# Reviewing a minibinder against lumazine synthase

A lone arginine supplies the only charged side chain at this site on 6,7-dimethyl-8-ribityllumazine synthase from Phnomibacter. Around it lie alanine-rich helices, aliphatic side chains and short loops. All structures and binding changes described here come from a computer model evaluating predicted interfaces, and none has been measured.

Target sequence: MASIGNAALLASVPQLISPVRIAIVKTAWNAAITNKLEAGALRVLAAAGITDVHSYTVPGAVEVPYMVHQLANSANDYADAYIAFACVIKGDTPHFDYVCQSITQGITQLNIMLPSPVIYGVLTVLTDEQAQERIGGKHGHKGEEAAITALQMIAAKRGLEG

Starting binder, a 74-residue minibinder: QNFSEAEREYAKKNLALLARAFGEEYSLEDVYEYLEEALKAVPPDSPRARLLRAMLSILEEMIEEERAEEGESQ

A model of the two together, with the target as the first chain:
């Protein structure tokens, strides 16, 4: 039976005094999986008392870095952290390696360039079953973990200022 | 335990987000169980624990109201 969620992760949520705004960028490709990644993140954020959360959808993993960059450079869409959700499942061609490299390199560059962290919530798997194991199965829930990481990175950045 | 109107309003906002995240396939009792486990995971005297207790209080009212309405339907 699928787990309703890992509420024990709330023990890892840092104390954040100032309000937090989170932006989620997820792919339409493999939406059944990326929507579950998002749902896990939203459960953690809501239980942590964070409601200023905005979600954006792009076609595929390759488009994710562009959207994050556009949001970060918009005065009205700035966020304290960006969470990237994508799922890339290996197919019959080498396309898998190129897509994984593209989004990974893009997010790496954004984390160097931007003042707000970009959280890597990307599943790169060989099968759908492996993805399911990481969205509430035996290997945990990557969406829930991404929300925790986002809050921890926000706290770490704010700690540099004081 | 009584919560202020401001506390209840904030708790309702968090519950609305949580309900969207769980979706229709989960009952109010399922959400309650999740929040009980979350409460065990946080320091009991923390602001987060107080928010969780406020959310649980609202869910208890919703569950009790739902059961009372079912008992009146005949």
């Amino acid at each position: 039976m699928a787990s309703i969620g890992n509420a024990a992760l709330l023990a890892s949520v840092p104390q954040l005094i100032s309000p937090v705004r989170i932006a989620i960028v997820k792919t339409a490709w493999n939406a059944a999986i990326t929507n579950k990644l998002e749902a896990g993140a939203l459960r953690v954020l809501a239980a942590a008392g964070i409601t200023d959360v905005h979600s954006y959808t792009v076609p595929g993993a390759v488009e994710v870095p562009y959207m994050v960059h556009q949001l970060a450079n918009s005065a009205n869409d700035y966020a304290d952290a960006y969470i990237a959700f994508a799922c890339v499942i290996k197919g019959d061609t080498p396309h898998f390696d190129y897509v994984c490299q593209s989004i990974t390199q893009g997010i790496t560059q954004l984390n160097i360039m931007l003042p707000s962290p970009v959280i890597y919530g990307v599943l790169t798997v060989l099968t759908d079953e492996q993805a399911q194991e990481r969205i509430g199965g035996k290997h945990g829930h990557k969406g829930e973990e991404a929300a925790i990481t986002a809050l921890q990175m926000i706290a770490a950045k704010r700690g540099l200022e004081g | 335990q009584n919560f202020s109107e401001a506390e209840r309003e904030y708790a309702k906002k968090n519950l609305a987000l949580l309900a969207r995240a769980f979706g229709e396939e989960y009952s109010l009792e399922d959400v309650y169980e999740y929040l009980e486990e979350a409460l065990k995971a946080v320091p009991p005297d923390s602001p987060r624990a107080r928010l969780l207790r406020a959310m649980l209080s609202i869910l208890e009212e919703m569950i009790e109201e739902e059961r009372a309405e079912e008992g009146e339907s005949q």

The binder's first helix lies along target Leu42, Arg43, Ala46, Gly49 and Thr51. Its second covers the target's N-terminal stretch from Ile4 to Ala11, and its third reaches target Val13 and Ala48. Every mutation is in the binder. Each candidate is built on and compared with the baseline, the best design so far, which is initially the starting binder.

## K13H+A38W

K13H+A38W ranks far lower, and the model cannot place it confidently on the target. In the baseline, Lys13 of the first helix rests against target Thr51, and Ala38 of the second against target Leu10. Tryptophan may be too bulky for the alanine's space, though the shorter histidine could also contribute.

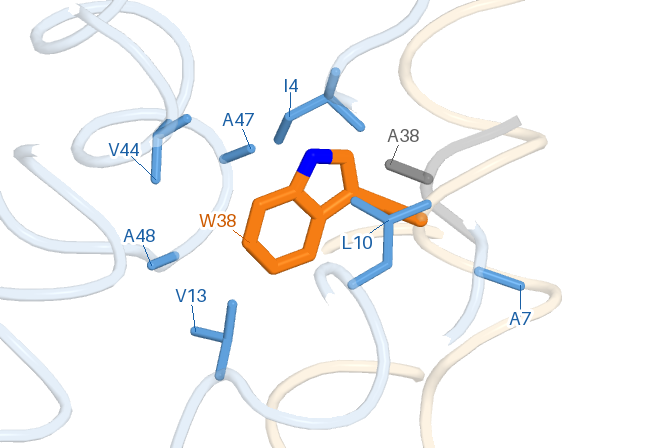
A38W near target Leu10 and Val13, with the old side chain gray, the new one orange and the target's residues blue. Each close-up shows one of several predicted models, with close polar atoms joined by dashes; the text goes by what most predictions agree on, which may be fewer bonds.

## D30W+Y34W

D30W+Y34W is strongly disfavored by the calculation. Both original residues lie on the second helix and touch target Ile4, with Tyr34 extending to Gly5 and Ala7. No reliable pose emerges, perhaps because a pair of indole rings crowds this stretch.

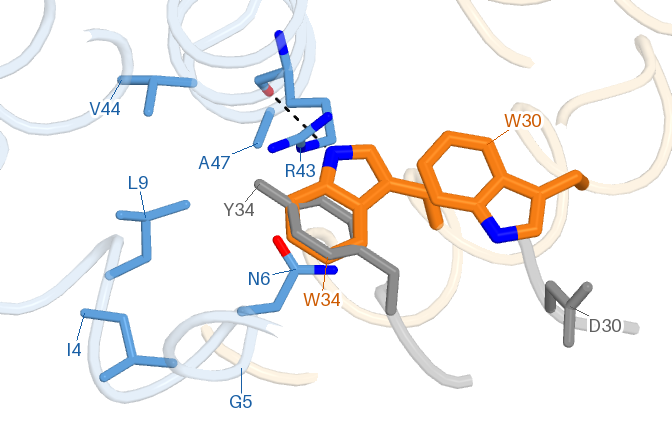
D30W and Y34W near target Ile4, Gly5 and Arg43.

## L18V+F22W

With L18V+F22W, the modelled interaction gets weaker. In the first helix, Trp22 keeps the phenylalanine's contacts with target Ile4 and Arg43, while Val18 retains target Ala46 but no longer reaches Arg43. New contacts elsewhere, including binder Tyr34 with target Arg43, do not compensate. Leucine's extra length may matter.

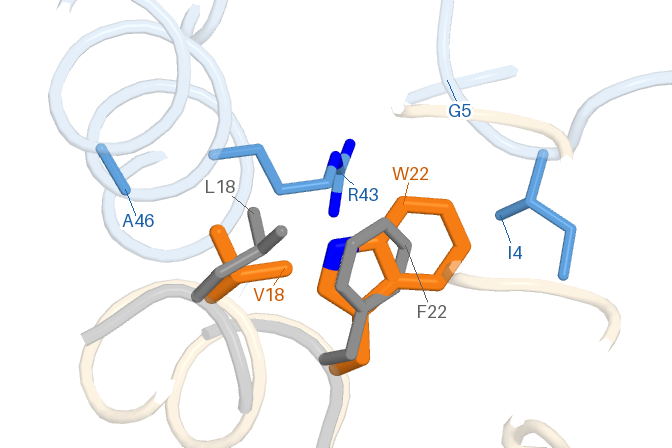
L18V and F22W beside target Ile4, Arg43 and Ala46.

## L18V+M55F

L18V+M55F is predicted to be severely damaging, leaving no dependable binding geometry. It shortens the leucine that meets target Arg43 and Ala46, and puts a rigid ring where Met55 of the third helix only grazes Ala46. Val18 allowed a pose alongside Trp22, so valine alone seems unlikely to explain this.

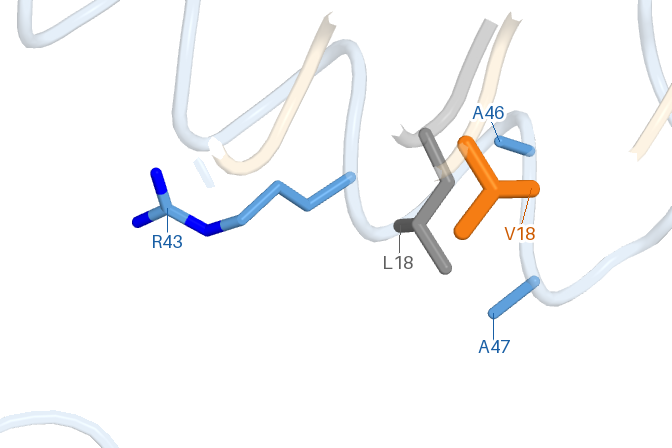
L18V beside target Arg43, Ala46 and Ala47.

## A41K+L52R

A41K+L52R is expected to reduce affinity sharply, and its placement is uncertain. Binder Ala41, on the second helix, sits against target Ala8 and Ala11, while Leu52, on the third, brushes target Ala47. These alanines offer no counter-charge, which may make lysine and arginine costly neighbours.

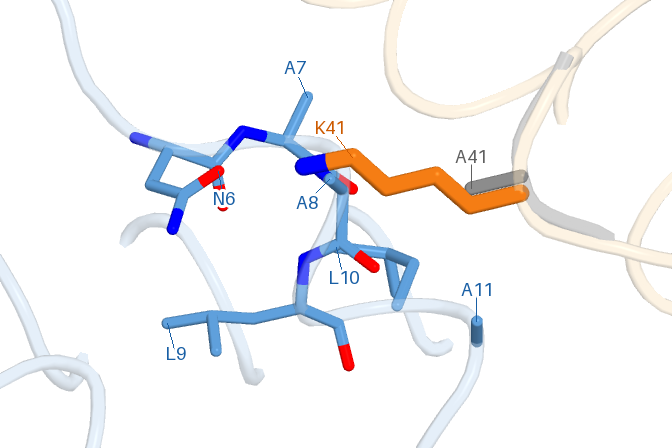
A41K overlaid on the baseline pose near target Ala8 and Ala11.

## N14E+F22Y

The calculation heavily disfavors N14E+F22Y and finds no convincing pose. Binder Asn14, in the first helix, lies against target Gly49 and Thr51, where glutamate adds length and charge. Tyrosine adds a hydroxyl to the ring touching target Ile4 and Arg43. Either polar group could be hard to bury.

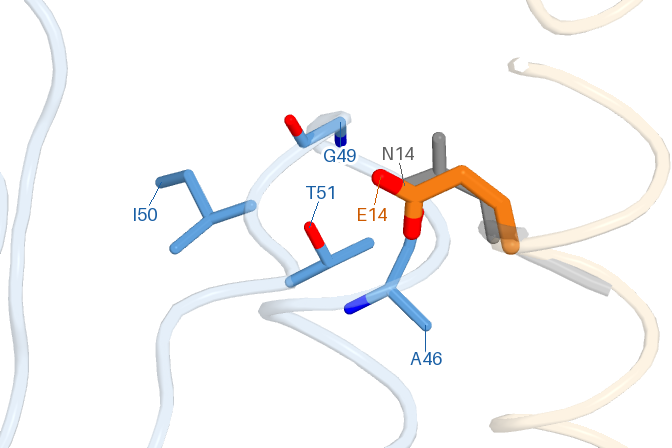
N14E overlaid on the baseline pose near target Gly49 and Thr51.

## Y10M+L51Y

Y10M+L51Y ranks much lower. In the first helix, methionine cannot reproduce Tyr10's hydrogen bond to the backbone of target Gly49 and makes no lasting contact. Tyr51, on the third helix, settles against Gly49, which leucine only skimmed. Meanwhile, binder Asn14 loses target Gly49 and Thr51, and binder Leu17 loses target Ala46, suggesting that the first helix is displaced.

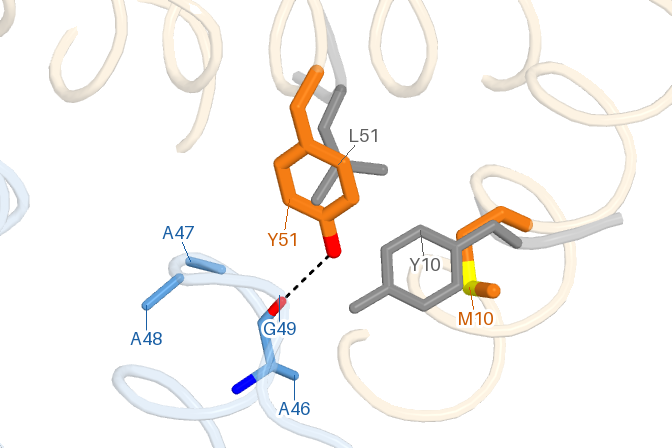
Y10M and L51Y around target Ala46, Ala48 and Gly49.

## N14M+A21Y

For N14M+A21Y, the modelled interaction gets far weaker, with no trustworthy pose. Methionine removes the amide beside target Gly49 and Thr51. Farther along the first helix, tyrosine replaces a methyl group nestled against target Leu42 and Arg43, where there may be little room for a ring.

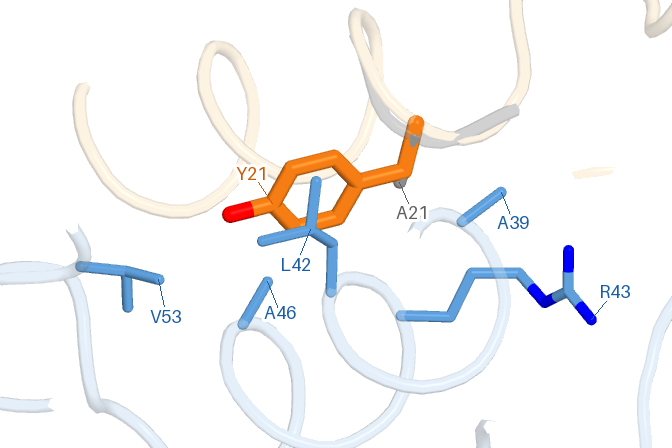
A21Y overlaid on the baseline pose near target Ala39, Leu42 and Arg43.

## V31W+Y34E

V31W+Y34E is predicted to be highly damaging, and the complex is poorly defined. On the second helix, Val31 has only glancing contact with target Ile4, while Tyr34 covers Ile4, Gly5 and Ala7. Glutamate trades that broad aromatic surface for a charge, and the tryptophan evidently does not make up for it.

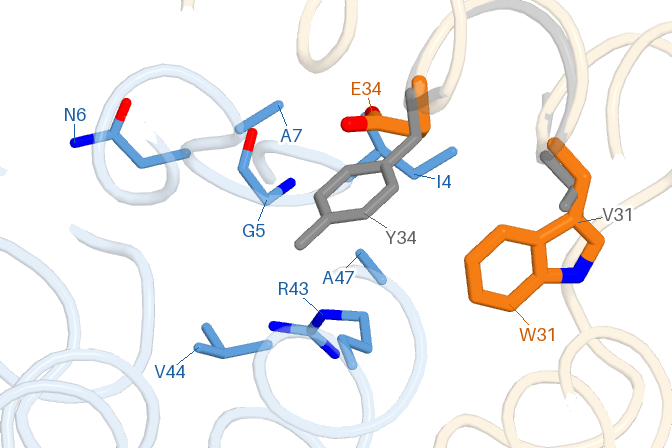
V31W and Y34E overlaid on the baseline pose near target Ile4, Gly5 and Ala7.

## A21G+A41H

A21G+A41H is expected to enhance affinity and becomes the baseline. Where Ala21 leaned on target Leu42 and Arg43, Gly21 forms a backbone hydrogen bond to Arg43, possibly because losing the methyl allows a closer approach. His41 keeps the alanine's partners, target Ala8 and Ala11.

Binder Leu17 and Arg20 now reach target Leu42, and binder Tyr10 meets target Thr51. Binder Asn14 loses Thr51, and binder Val42 loosens from target Leu10. The predicted gain belongs to the pair, since neither mutation is tested alone.

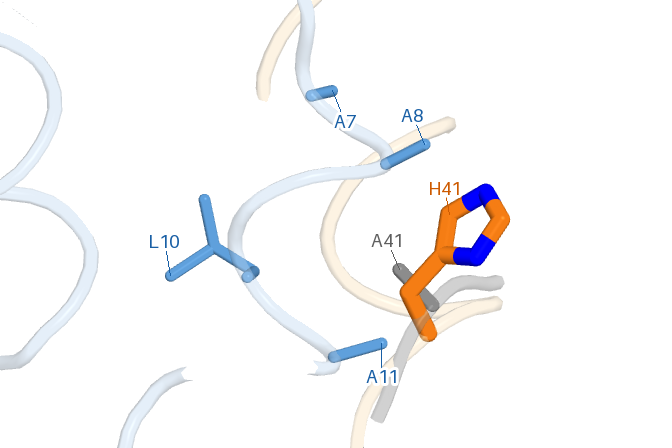
A41H beside target Ala7, Ala8, Leu10 and Ala11.

## N14D+F22I

N14D+F22I ranks far below the new baseline and cannot be positioned with confidence. Aspartate preserves the size of binder Asn14 beside target Gly49 but replaces a hydrogen-bond donor with a charge. Isoleucine removes the flat ring against target Ile4 and Arg43. Either loss could be responsible.

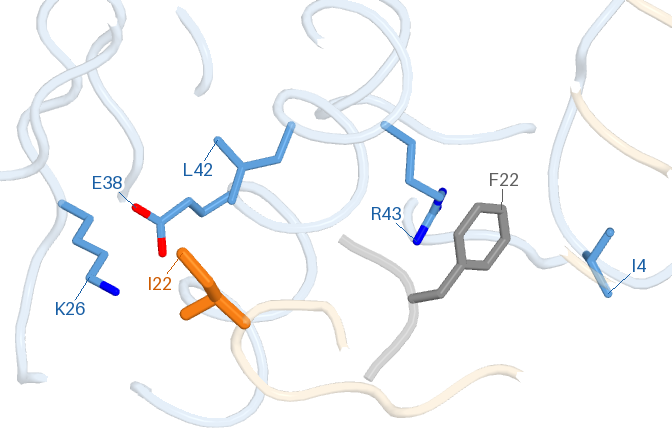
F22I overlaid on the baseline pose near target Ile4, Leu42 and Arg43.

## L18Q+F22L

A large drop in affinity is predicted for L18Q+F22L, again without a settled pose. Both original binder residues contact target Arg43, with Leu18 also meeting Ala46 and Phe22 meeting Ile4. A polar glutamine and a smaller leucine probably weaken the nonpolar cover around the arginine.

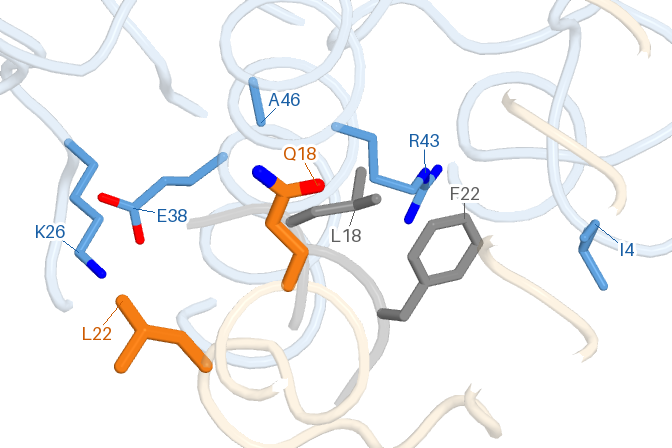
L18Q and F22L overlaid on the baseline pose near target Ile4, Arg43 and Ala46.

## N14L+R48Y

N14L+R48Y is strongly disfavored, and no clear arrangement is found. Binder Arg48, on the third helix, lies against target Val13 and hydrogen-bonds to the backbones of target Pro14 and Ala48. Tyrosine is unlikely to reproduce that pattern, and leucine also removes the amide beside target Gly49.

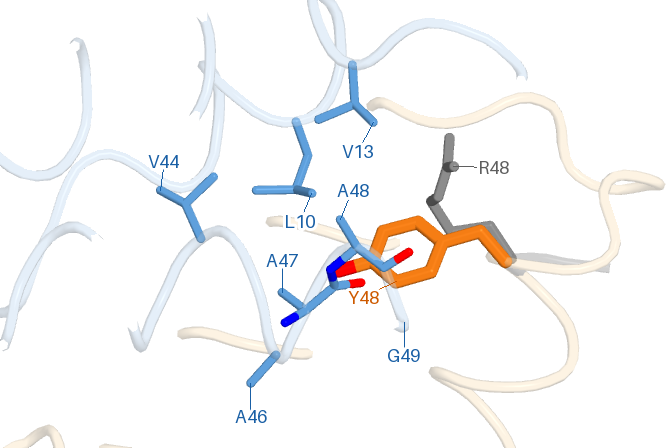
R48Y overlaid on the baseline pose near target Val13, Ala47 and Ala48.

## L17F+Y26I

The modelled interaction gets much weaker with L17F+Y26I. Phe17, on the first helix, keeps target Leu42 and Ala46 and adds Thr51 and Val53, while binder Tyr10 loses Thr51. In the following loop, Ile26 only brushes target Ile4, where tyrosine rested firmly. These mixed changes do not explain the size of the drop.

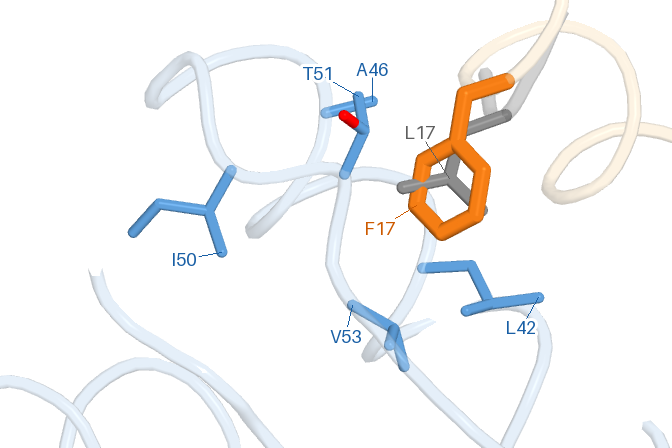
L17F among target Leu42, Ala46, Thr51 and Val53.

## R20L+H41L

R20L+H41L is expected to reduce affinity greatly. Leu20, on the first helix, almost loses the arginine's contact with target Leu42, while Leu41 still meets target Ala8 and Ala11. Binder Tyr34 gains target Leu10, but binder Glu37, Ala38 and Leu52 lose target Ala7, Leu10 and Ala47, respectively. The greasier pair appears to unsettle neighbouring packing.

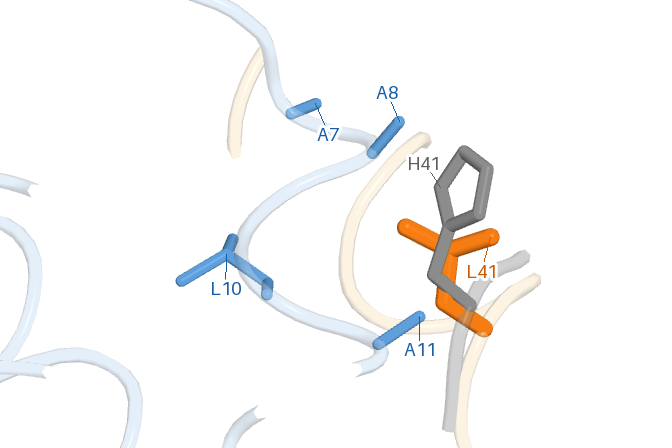
H41L beside target Ala8, Leu10 and Ala11.

## N14K+V42P

N14K+V42P falls far in the ranking, with no credible pose. Lysine puts a long, charged chain where binder Asn14 meets target Gly49. Binder Val42, in the loop after the second helix, hardly contacts target Leu10, but proline could restrict that loop's shape.

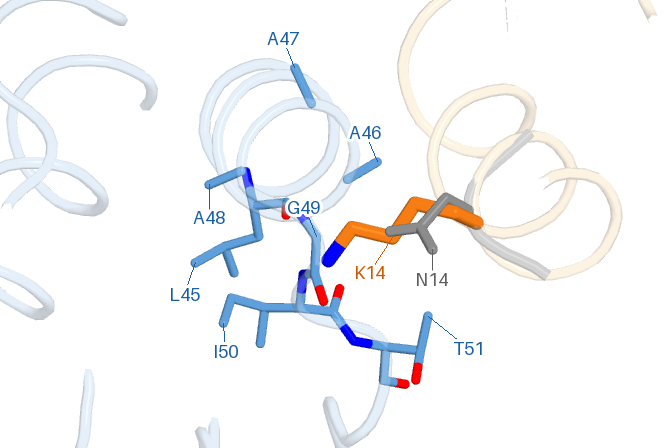
N14K overlaid on the baseline pose near target Ala46, Gly49 and Thr51.

## Y10Q+Y26H

Y10Q+Y26H is predicted to be advantageous and is carried forward as the baseline. Gln10 gives up the hydrogen bond to target Gly49 and only grazes Thr51. His26 sits lightly by target Ser3 and Ile4, where tyrosine pressed on Ile4. Binder Asn14 regains Thr51, perhaps given room by the smaller residue at position 10, but the contacts otherwise leave the gain unexplained.

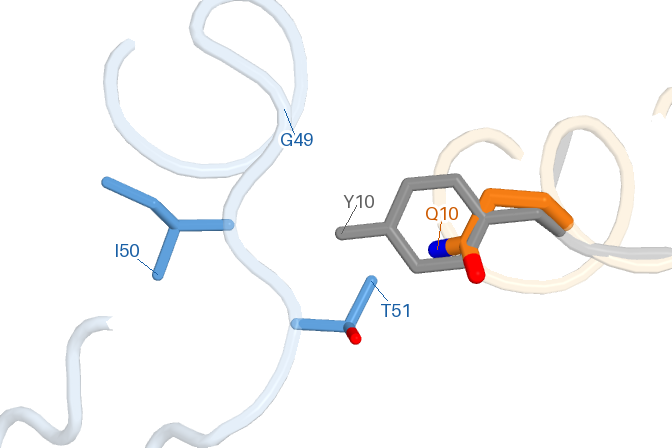
Y10Q beside target Gly49, Ile50 and Thr51.

## H26F+A38S

H26F+A38S ranks lower, so the baseline stands. Phe26 packs against target Ala2, Ser3 and Ile4, more extensively than histidine, and Ser38 keeps the alanine's contact with target Leu10. A hydroxyl beside leucine may carry a cost, but the contacts do not single out either mutation.

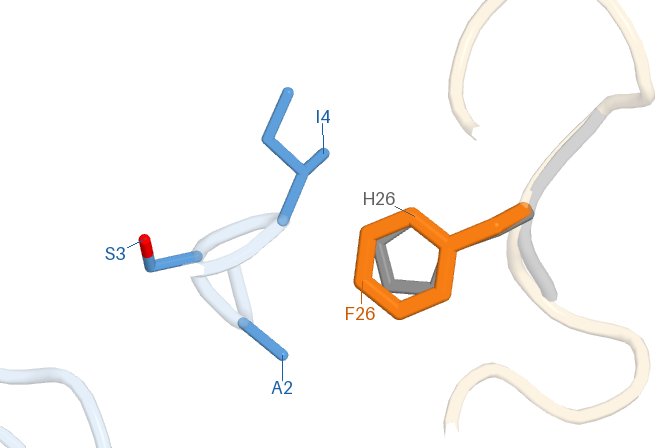
H26F beside target Ala2, Ser3 and Ile4.

## The resulting design

The best design carries Y10Q+A21G+Y26H+A41H. It ranks far above the starting binder, and its interface is predicted with confidence.

Final sequence: QNFSEAEREQAKKNLALLARGFGEEHSLEDVYEYLEEALKHVPPDSPRARLLRAMLSILEEMIEEERAEEGESQ

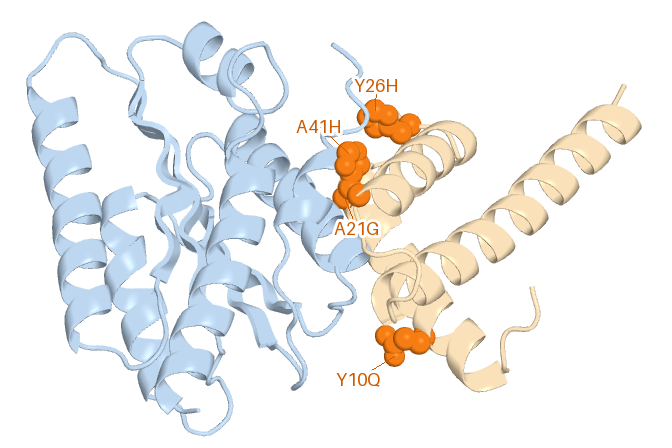
The whole final complex, with the target pale blue, the binder pale orange and side chains that differ from the start as orange spheres.

## What this target wants

The predictions favor close packing combined with backbone hydrogen bonds, although paired mutations make each single-position preference an inference.

Around target Leu42, Arg43 and Ala46, they favor binder Leu17 and Leu18 as aliphatic cover, Arg20 reaching Leu42, Gly21 offering its backbone to Arg43, and Phe22 bridging Arg43 and Ile4. Binder Asn14 supplies a small neutral amide that, in the final model, hydrogen-bonds to the backbone of target Ala46 and lies against Gly49 and Thr51. Every candidate replacing it loses a reliable pose.

Along the target's N-terminal stretch, the favored binder residues are an aromatic Tyr34 over Ile4, Gly5 and Ala7, a small nonpolar Ala38 against Leu10, and His41 against Ala8 and Ala11. Binder Asp30 and Glu33 flank target Ile4, and Glu37 meets Ala7. On the third helix, Arg48 provides a long hydrogen-bond donor for the backbones of target Pro14 and Ala48, while Leu52 covers target Ala47. At the margins, polar Gln10 and His26 are favored together despite their light contact.

The calculations argue against large rings at binder positions 21 and 38, new charges at 14, 34, 41 or 52, and shortening Leu18 or replacing Phe22. Extra hydrophobic contact is an unreliable guide: candidates carrying Phe17 or Phe26 touch more of the target at those positions and still rank lower.